The target is an anti-sigma factor antagonist from Streptomyces sp. col6: MSPLKITPDETPAGPALQVIGELDYASSAALSLRTEALRLSPGQRLVVDLSGVEFCDSTGITALLAARQHAQAAGATMVLDAVPTHLIRIFTLTGLDQVFTFRPGDLA

The starting binder was this nanobody: QVQLVESGGGLVQAGGSLRLSCAASRRLSITDAMAWFRQAPGKEREFVAKILWNFGPTTYGDSVKGRFTISRDKGKNTVYLQMDSLKPEDTAVYYCAAGSIFDSIDNEENVDYWGQGTQVTVSS

The two are predicted to dock like this:
């Protein structure tokens, strides 16, 4: 039962967000607001670090899908990093492993 | 509320092809999945194929894999089932189905909306 914390960072390829805690119906709006405020340029990469995500439900995954769509609309690419095993399993069962872009080695 | 309207059913000879269409009454969203099921006389309803509406990934039942192709046209709000190399055992009423990408709608109990069905008959 961890509140959601989003820590922004900058990389040479573009912005990054570290997401920590529970990404669910109560907290997904915070992710959506943060991603909508990002300034993304064509060719940039938005890295979303999920190493700290303890729980994620369908509303949390929908917020990740919306963030991906936001990056694409700006001509950028969203990449998921350090995805926990429990989320990899959900992505595989839903087919979303074929939708999201991952850092090399994050998906078996 | 979503209404699903199937079309394209009919009589075809074994080895032939047929394309089914299913139009949705309103715009489908990024969280929607669409599927086809079929039911032969005296048999349980069987999963045929599903597609993640917005994103494209597909799944097929074992009995149709390699012969049937599910697709969609987002502009027409329509899902299709291309059926090739048809066999008499493909004879059934084919149903369009809709539900959430987060539910396993290859299980009919998780389907939110059903079409009325369209008959496909494959003669030997």
């Amino acid at each position: 039962m961890s509140p959601l914390k989003i820590t922004p960072d900058e990389t040479p390829a573009g912005p990054a967000l570290q997401v920590i805690g529970e990404l669910d119906y109560a907290s997904s709006a915070a992710l959506s607001l943060r991603t909508e405020a990002l300034r993304l340029s064509p060719g940039q990469r938005l890295v979303v670090d999920l190493s700290g995500v303890e729980f994620c439900d369908s509303t949390g995954i929908t917020a990740l899908l919306a963030a991906r769509q936001h990056a694409q609309a700006a001509g950028a690419t969203m990449v998921l990093d350090a995805v926990p095993t429990h989320l990899i399993r959900i992505f595989t069962l839903t087919g979303l492993d074929q939708v999201f872009t991952f850092r090399p080695g994050d998906l078996a | 509320q979503v209404q699903l309207v199937e079309s394209g059913g009919g009589l075809v000879q074994a080895g032939g092809s047929l394309r089914l269409s299913c139009a949705a009454s309103r715009r489908l969203s990024i969280t929607d999945a669409m599927a086809w099921f079929r039911q032969a006389p005296g048999k349980e309803r069987e999963f045929v194929a599903k597609i993640l509406w917005n994103f494209g990934p597909t799944t097929y039942g074992d009995s149709v894999k390699g012969r049937f192709t599910i697709s969609r046209d987002k502009g027409k709000n329509t899902v299709y089932l291309q059926m090739d190399s048809l066999k008499p055992e493909d004879t059934a009423v084919y149903y369009c189905a809709a539900g959430s990408i987060f539910d396993s709608i290859d299980n009919e109990e998780n389907v939110d909306y059903w079409g009325q069905g369209t008959q496909v008959t494959v003669s030997s």

The site was a largely helical patch rich in nonpolar side chains. From the nanobody's CDR1 loop, Thr31 rested on target Thr62. In CDR2, Phe55 lay against target Leu65 and Val99, and Pro57 against Gln98 and Val99. In CDR3, Ile101 met target Leu96, while Phe102 covered Ser58 and Ile61. Numbering runs sequentially along each chain, without an antibody scheme.

Every complex here was modeled, and every binding outcome is a prediction drawn from those models. Each mutant was built on the current lead, the best design up to that point, and compared with it.

The first mutant changed Ile30 to Val in CDR1, where the isoleucine had grazed target Thr62, Leu65 and Gln69. It underperformed in silico, and the model could not place it reliably. Valine is one carbon smaller, which may have weakened an already marginal contact.

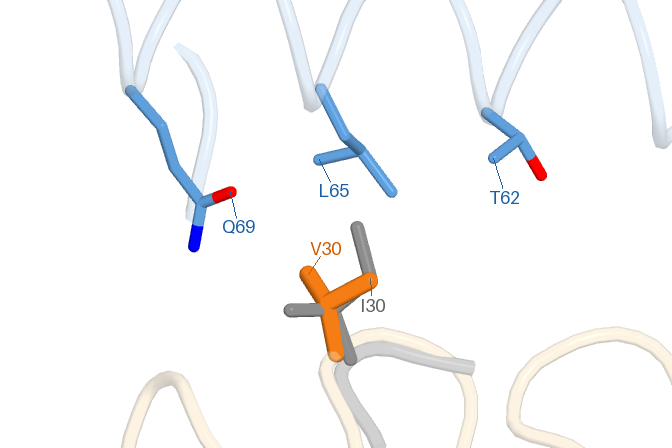
Ile30 to Val, with the old side chain in gray, the new one in orange, and target Thr62, Leu65 and Gln69 in blue. Throughout, dashed lines are the polar contacts of just the one model drawn; some don't hold up in repeat predictions, and the text doesn't count them.

Next came Phe55 to Tyr with Pro57 to Met, replacing the two CDR2 residues that shared target Val99. Predicted affinity fell. No dependable pose emerged, but an added hydroxyl near nonpolar surface or the loss of proline's rigidity could have been costly.

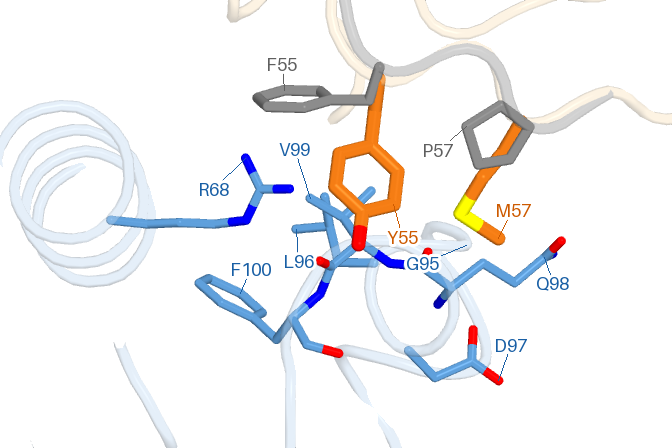
Phe55 to Tyr and Pro57 to Met, overlaid on the lead's pose near target Arg68, Gln98 and Val99.

In CDR3, Ile101 to Leu and Phe102 to Lys altered the residues lying on target Leu96, Ser58 and Ile61. This mutant was predicted to bind worse, and its position was uncertain. A charged lysine seems a poor partner for target Ile61, though the leucine may also have contributed.

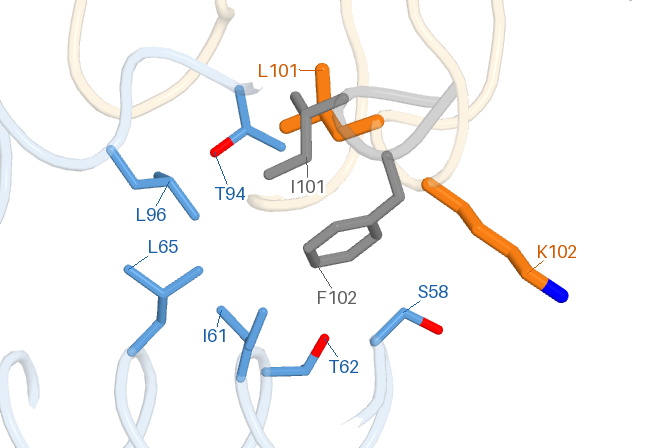
Ile101 to Leu and Phe102 to Lys, overlaid on the lead's pose near target Ser58, Ile61 and Leu96.

Phe55 to Leu, on its own, removed the aromatic ring from target Leu65 and Val99. Predicted affinity was essentially unchanged, and the mutation was not kept. Leucine reached the same two residues, suggesting that a smaller nonpolar side chain sufficed in this setting.

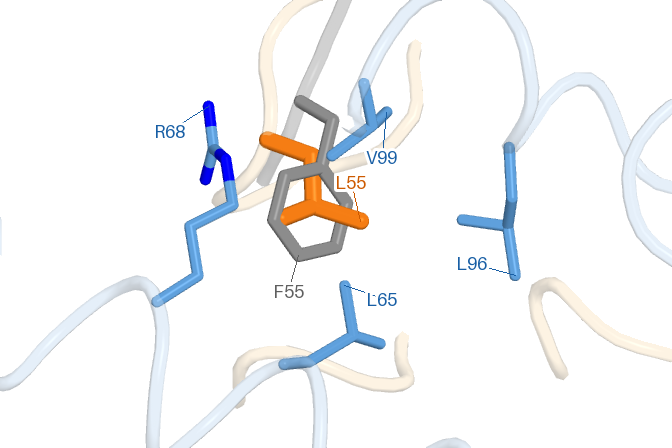
Phe55 to Leu beside target Leu65, Arg68, Leu96 and Val99.

Another mutant combined Ile30 to Ala, at the light CDR1 contact, with Ile101 to Phe and Phe102 to Ile, which swapped the side chains over target Leu96 and Ile61. It underperformed in silico and had no trustworthy pose. The swap preserved the loop's composition, so shape may matter there, unless trimming residue 30 was responsible.

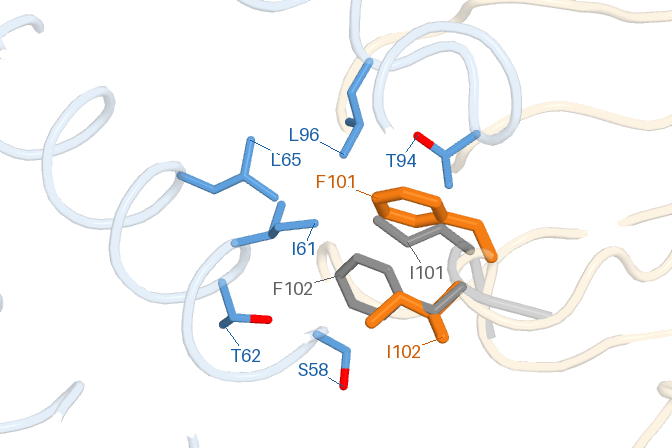
Ile101 to Phe and Phe102 to Ile, overlaid on the lead's pose near target Ser58, Ile61 and Leu96.

Pro57 to Leu and Phe102 to Met replaced one ring on target Gln98 and Val99 and another on Ser58 and Ile61. Predicted affinity dropped, leaving no clear binding geometry. Both replacements are nonpolar but more flexible, and may have fitted less snugly.

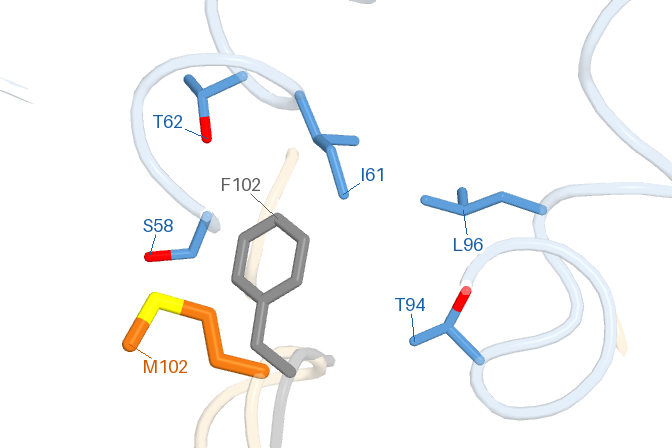
Phe102 to Met, overlaid on the lead's pose near target Ser58, Ile61 and Thr62.

Leu52 to Gly removed a CDR2 side chain that had brushed target Thr94, Gly95 and Leu96. It came with Phe55 to Leu and Ile101 to Leu, over target Leu65, Val99 and Leu96. The combination was predicted to bind worse and could not be placed with confidence. Since Leu55 alone had been tolerated, suspicion falls on the other two mutations or their combined effect.

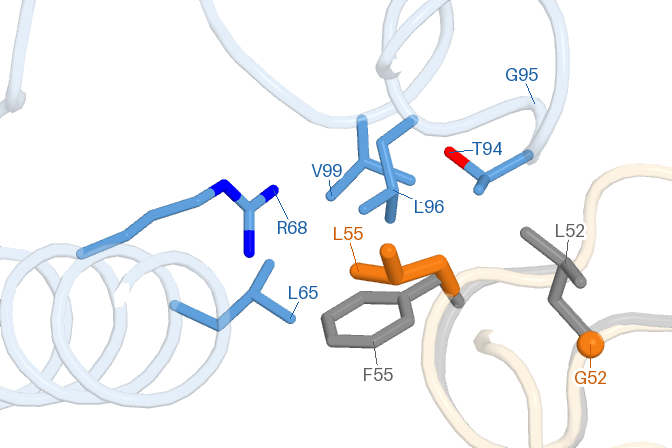
Leu52 to Gly and Phe55 to Leu, overlaid on the lead's pose near target Leu65, Gly95 and Val99.

Leu52 to Trp put a much larger side chain at that same light contact around target Gly95. The mutant underperformed in silico, so the starting design remained the current lead. Without a reliable pose the cause is unclear, but tryptophan may be too bulky so near the target's backbone.

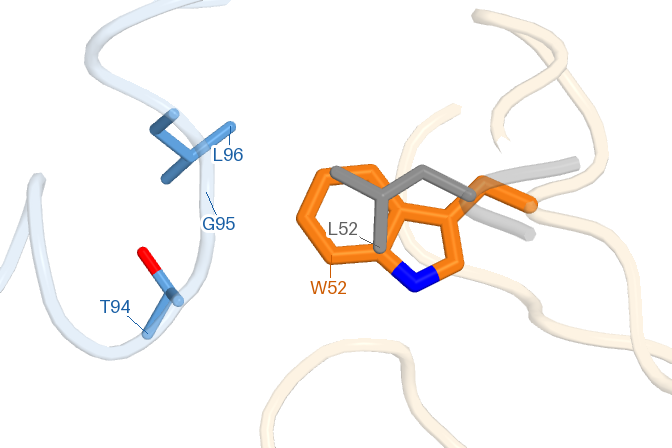
Leu52 to Trp beside target Thr94, Gly95 and Leu96.

Ile30 to Leu was then paired with Asn54 to Phe in CDR2. The isoleucine had only skimmed target Thr62, Leu65 and Gln69, and the asparagine had no lasting contact. Predicted affinity rose sharply, and this mutant became the current lead. Leu30 settled onto target Leu65 and Phe54 onto Gln69, while the binder's unchanged Phe55 now also lay against Arg68 and Gln69. Leucine's different branching may suit this surface, and an aromatic ring can lie along a glutamine side chain, but neither mutation was tested alone.

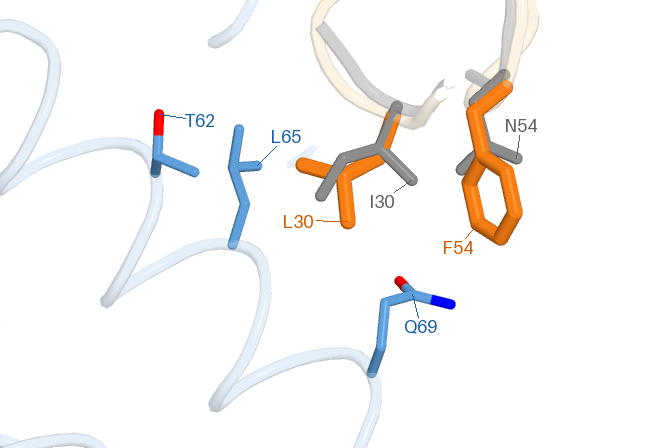
Ile30 to Leu and Asn54 to Phe beside target Thr62, Leu65 and Gln69.

On that background, Phe55 to Leu was combined with Asp103 to Thr and Ser104 to Asn. The ring had touched target Leu65, Arg68, Gln69 and Val99, whereas neither CDR3 residue had a steady partner. The mutant was predicted to bind worse. Leu55 kept only Leu65 and Val99, and the binder's Leu30 lost its hold on Leu65. Thr103 stayed unengaged and Asn104 just grazed target Leu93, probably too little to offset the lost packing.

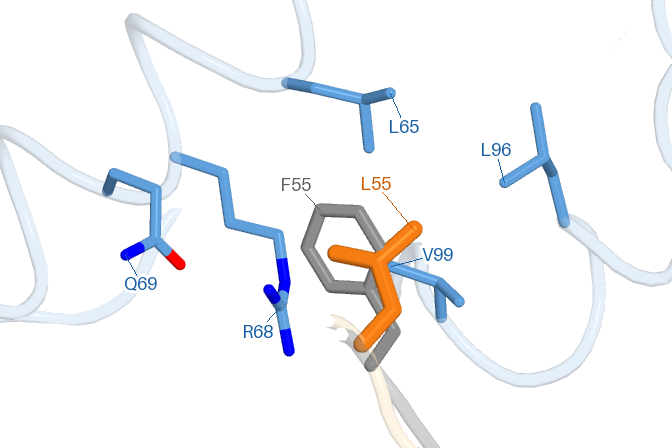
Phe55 to Leu among target Leu65, Arg68, Gln69 and Val99.

Leu52 to Phe and Pro57 to Lys changed the light contact around target Gly95 and the firmer one on Gln98 and Val99. Predicted affinity fell steeply, and no convincing pose was found. Crowding at 52, or a flexible, charged residue in place of proline, could account for it.

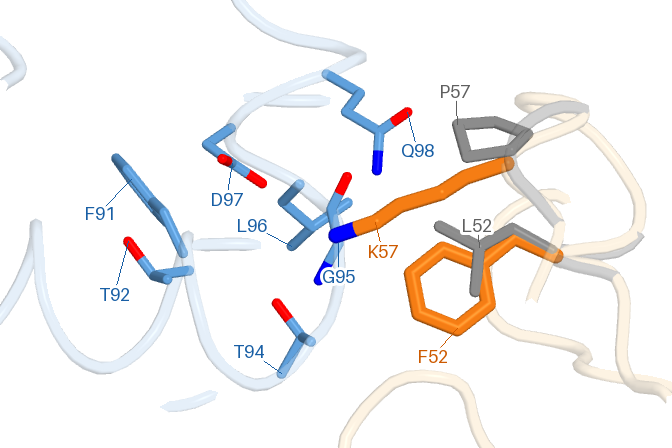
Leu52 to Phe and Pro57 to Lys, overlaid on the lead's pose near target Thr94, Gly95 and Gln98.

Leu52 to Phe, beside target Gly95, also appeared with Phe55 to Ile and Phe102 to Val, which took the rings off the Leu65 and Ile61 patches. This mutant underperformed badly in silico. Its placement was unresolved, though smaller, beta-branched residues would plausibly cover less of both patches.

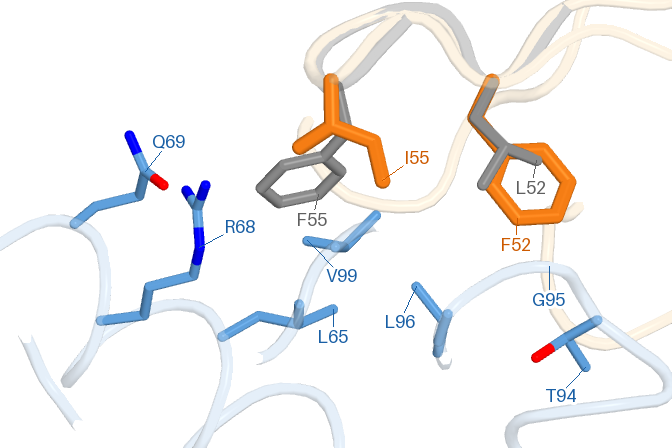
Leu52 to Phe and Phe55 to Ile, overlaid on the lead's pose near target Leu65, Gly95 and Val99.

Ile101 to Leu, now alone, moved a single methyl branch in the side chain resting on target Leu96. The mutant was predicted to bind far worse and had no reliable pose. Size and hydrophobicity hardly changed, so isoleucine's particular shape, or its influence on the loop, probably mattered.

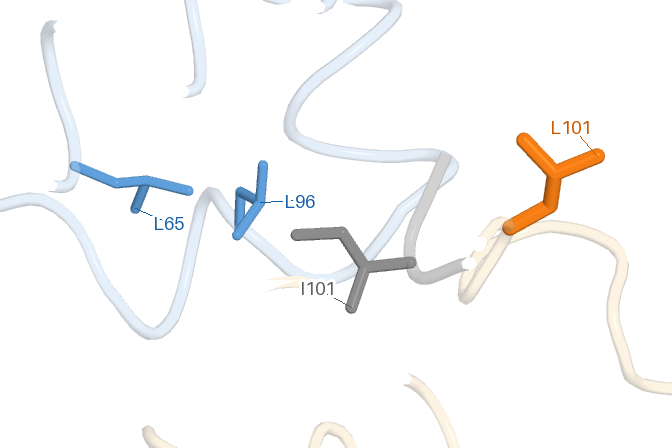
Ile101 to Leu, overlaid on the lead's pose near target Leu65 and Leu96.

Leu52 to Ile and Pro57 to Ala again varied the residues by target Gly95 and on Gln98 and Val99. There was a large fall in predicted affinity. Ile52 sat against Gly95, while Ala57 kept Gln98 but lost Val99. That loss and a looser loop may have contributed, although the contacts alone hardly explain so large a drop.

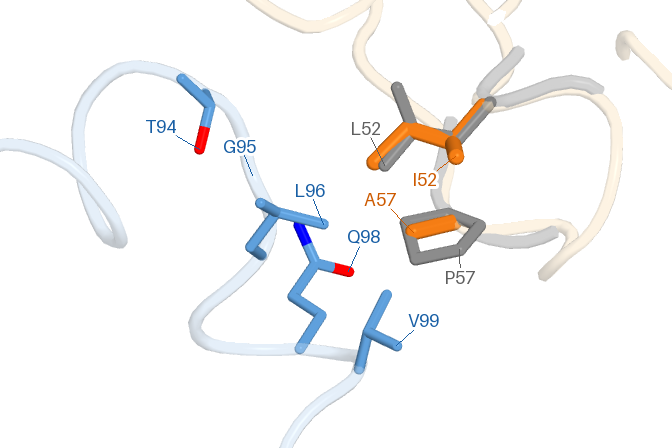
Leu52 to Ile and Pro57 to Ala beside target Gly95, Gln98 and Val99.

Phe55 to Leu returned as a single mutation, this time replacing a ring that spanned target Leu65, Arg68, Gln69 and Val99. It underperformed the current lead by a wide margin in silico, with no dependable pose. The same mutation had been neutral in the starting design. With Leu30 and Phe54 present, the ring had broader contacts and apparently more to lose.

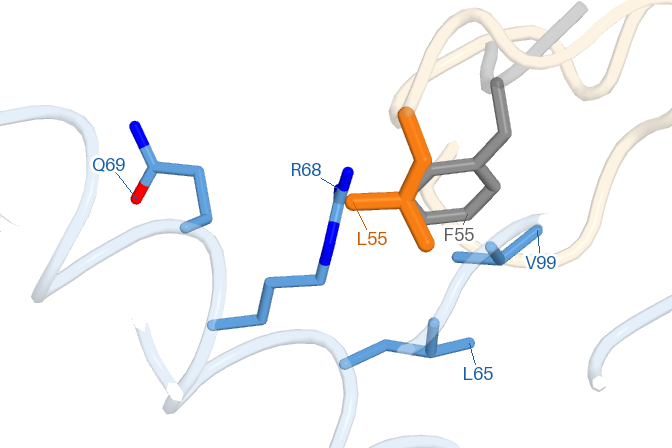
Phe55 to Leu with target Leu65, Arg68, Gln69 and Val99.

Ser104 to Gln lengthened a CDR3 residue that had made no steady contact. Predicted affinity rose, and the mutation joined the current lead. Gln104 lay against target Leu93, probably because its longer side chain could cross a gap that serine could not.

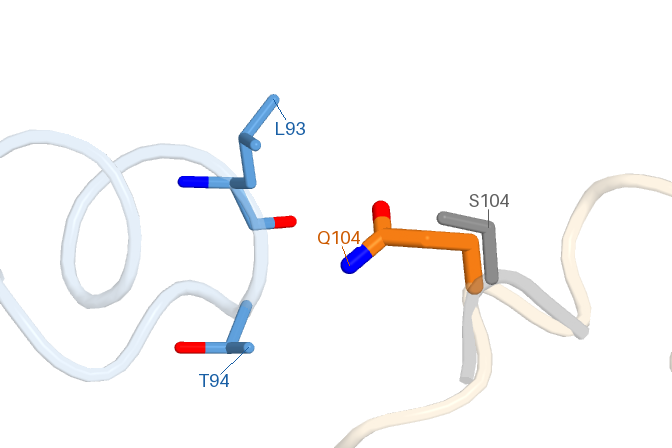
Ser104 to Gln beside target Leu93 and Thr94.

Phe55 to Trp came with Asp103 to Glu and Asp106 to Glu. In the current lead, Phe55 touched target Leu65, Arg68 and Val99, and neither CDR3 aspartate had a stable partner. The mutant outperformed that lead in silico, and all three mutations were kept. Trp55 met the same residues, and the glutamates remained unengaged. The larger ring may cover the patch more fully, but the contacts do not reveal which mutation helped.

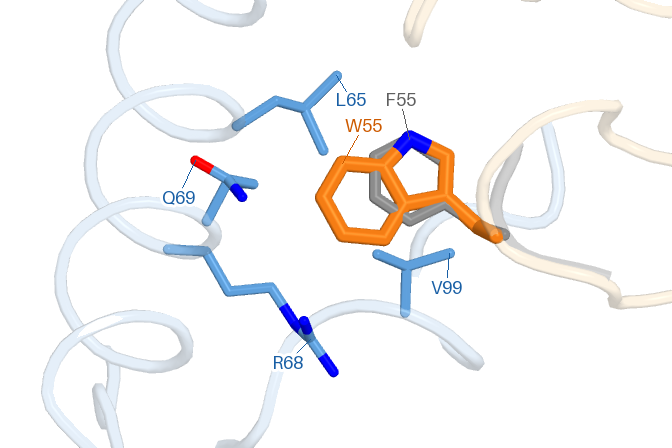
Phe55 to Trp beside target Leu65, Arg68, Gln69 and Val99.

That mutant was the best design overall, predicted to bind far better than the start, with moderate confidence in its modeled interface. It carried Ile30 to Leu, Asn54 to Phe, Phe55 to Trp, Asp103 to Glu, Ser104 to Gln and Asp106 to Glu.

Its sequence was: QVQLVESGGGLVQAGGSLRLSCAASRRLSLTDAMAWFRQAPGKEREFVAKILWFWGPTTYGDSVKGRFTISRDKGKNTVYLQMDSLKPEDTAVYYCAAGSIFEQIENEENVDYWGQGTQVTVSS

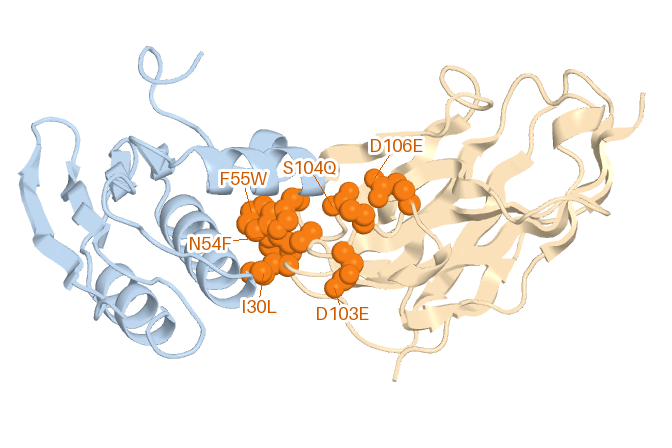
The final complex, with the target in pale blue, the binder in pale orange and the side chains that differ from the start as orange spheres.

Against this target, the predictions favor closely fitted nonpolar side chains across all three loops. In CDR1, that means Leu30 on target Leu65, alongside Thr31 on Thr62, which was never varied. In CDR2, they favor Phe54 on target Gln69, a large aromatic at 55 over Leu65, Arg68 and Val99, a medium-sized Leu52 against Gly95, and Pro57 on Gln98 and Val99. In CDR3, they favor Ile101 on target Leu96 and Phe102 on Ser58 and Ile61. A long polar residue suits position 104, where glutamine both touched target Leu93 and hydrogen-bonded to its backbone in the final model.

The clearest things to avoid are tryptophan at 52, valine at 30, leucine at 101, and leucine at 55 once Leu30 and Phe54 are in place. Every mutant that replaced Pro57 or Phe102 also had lower predicted affinity, though each carried other mutations too.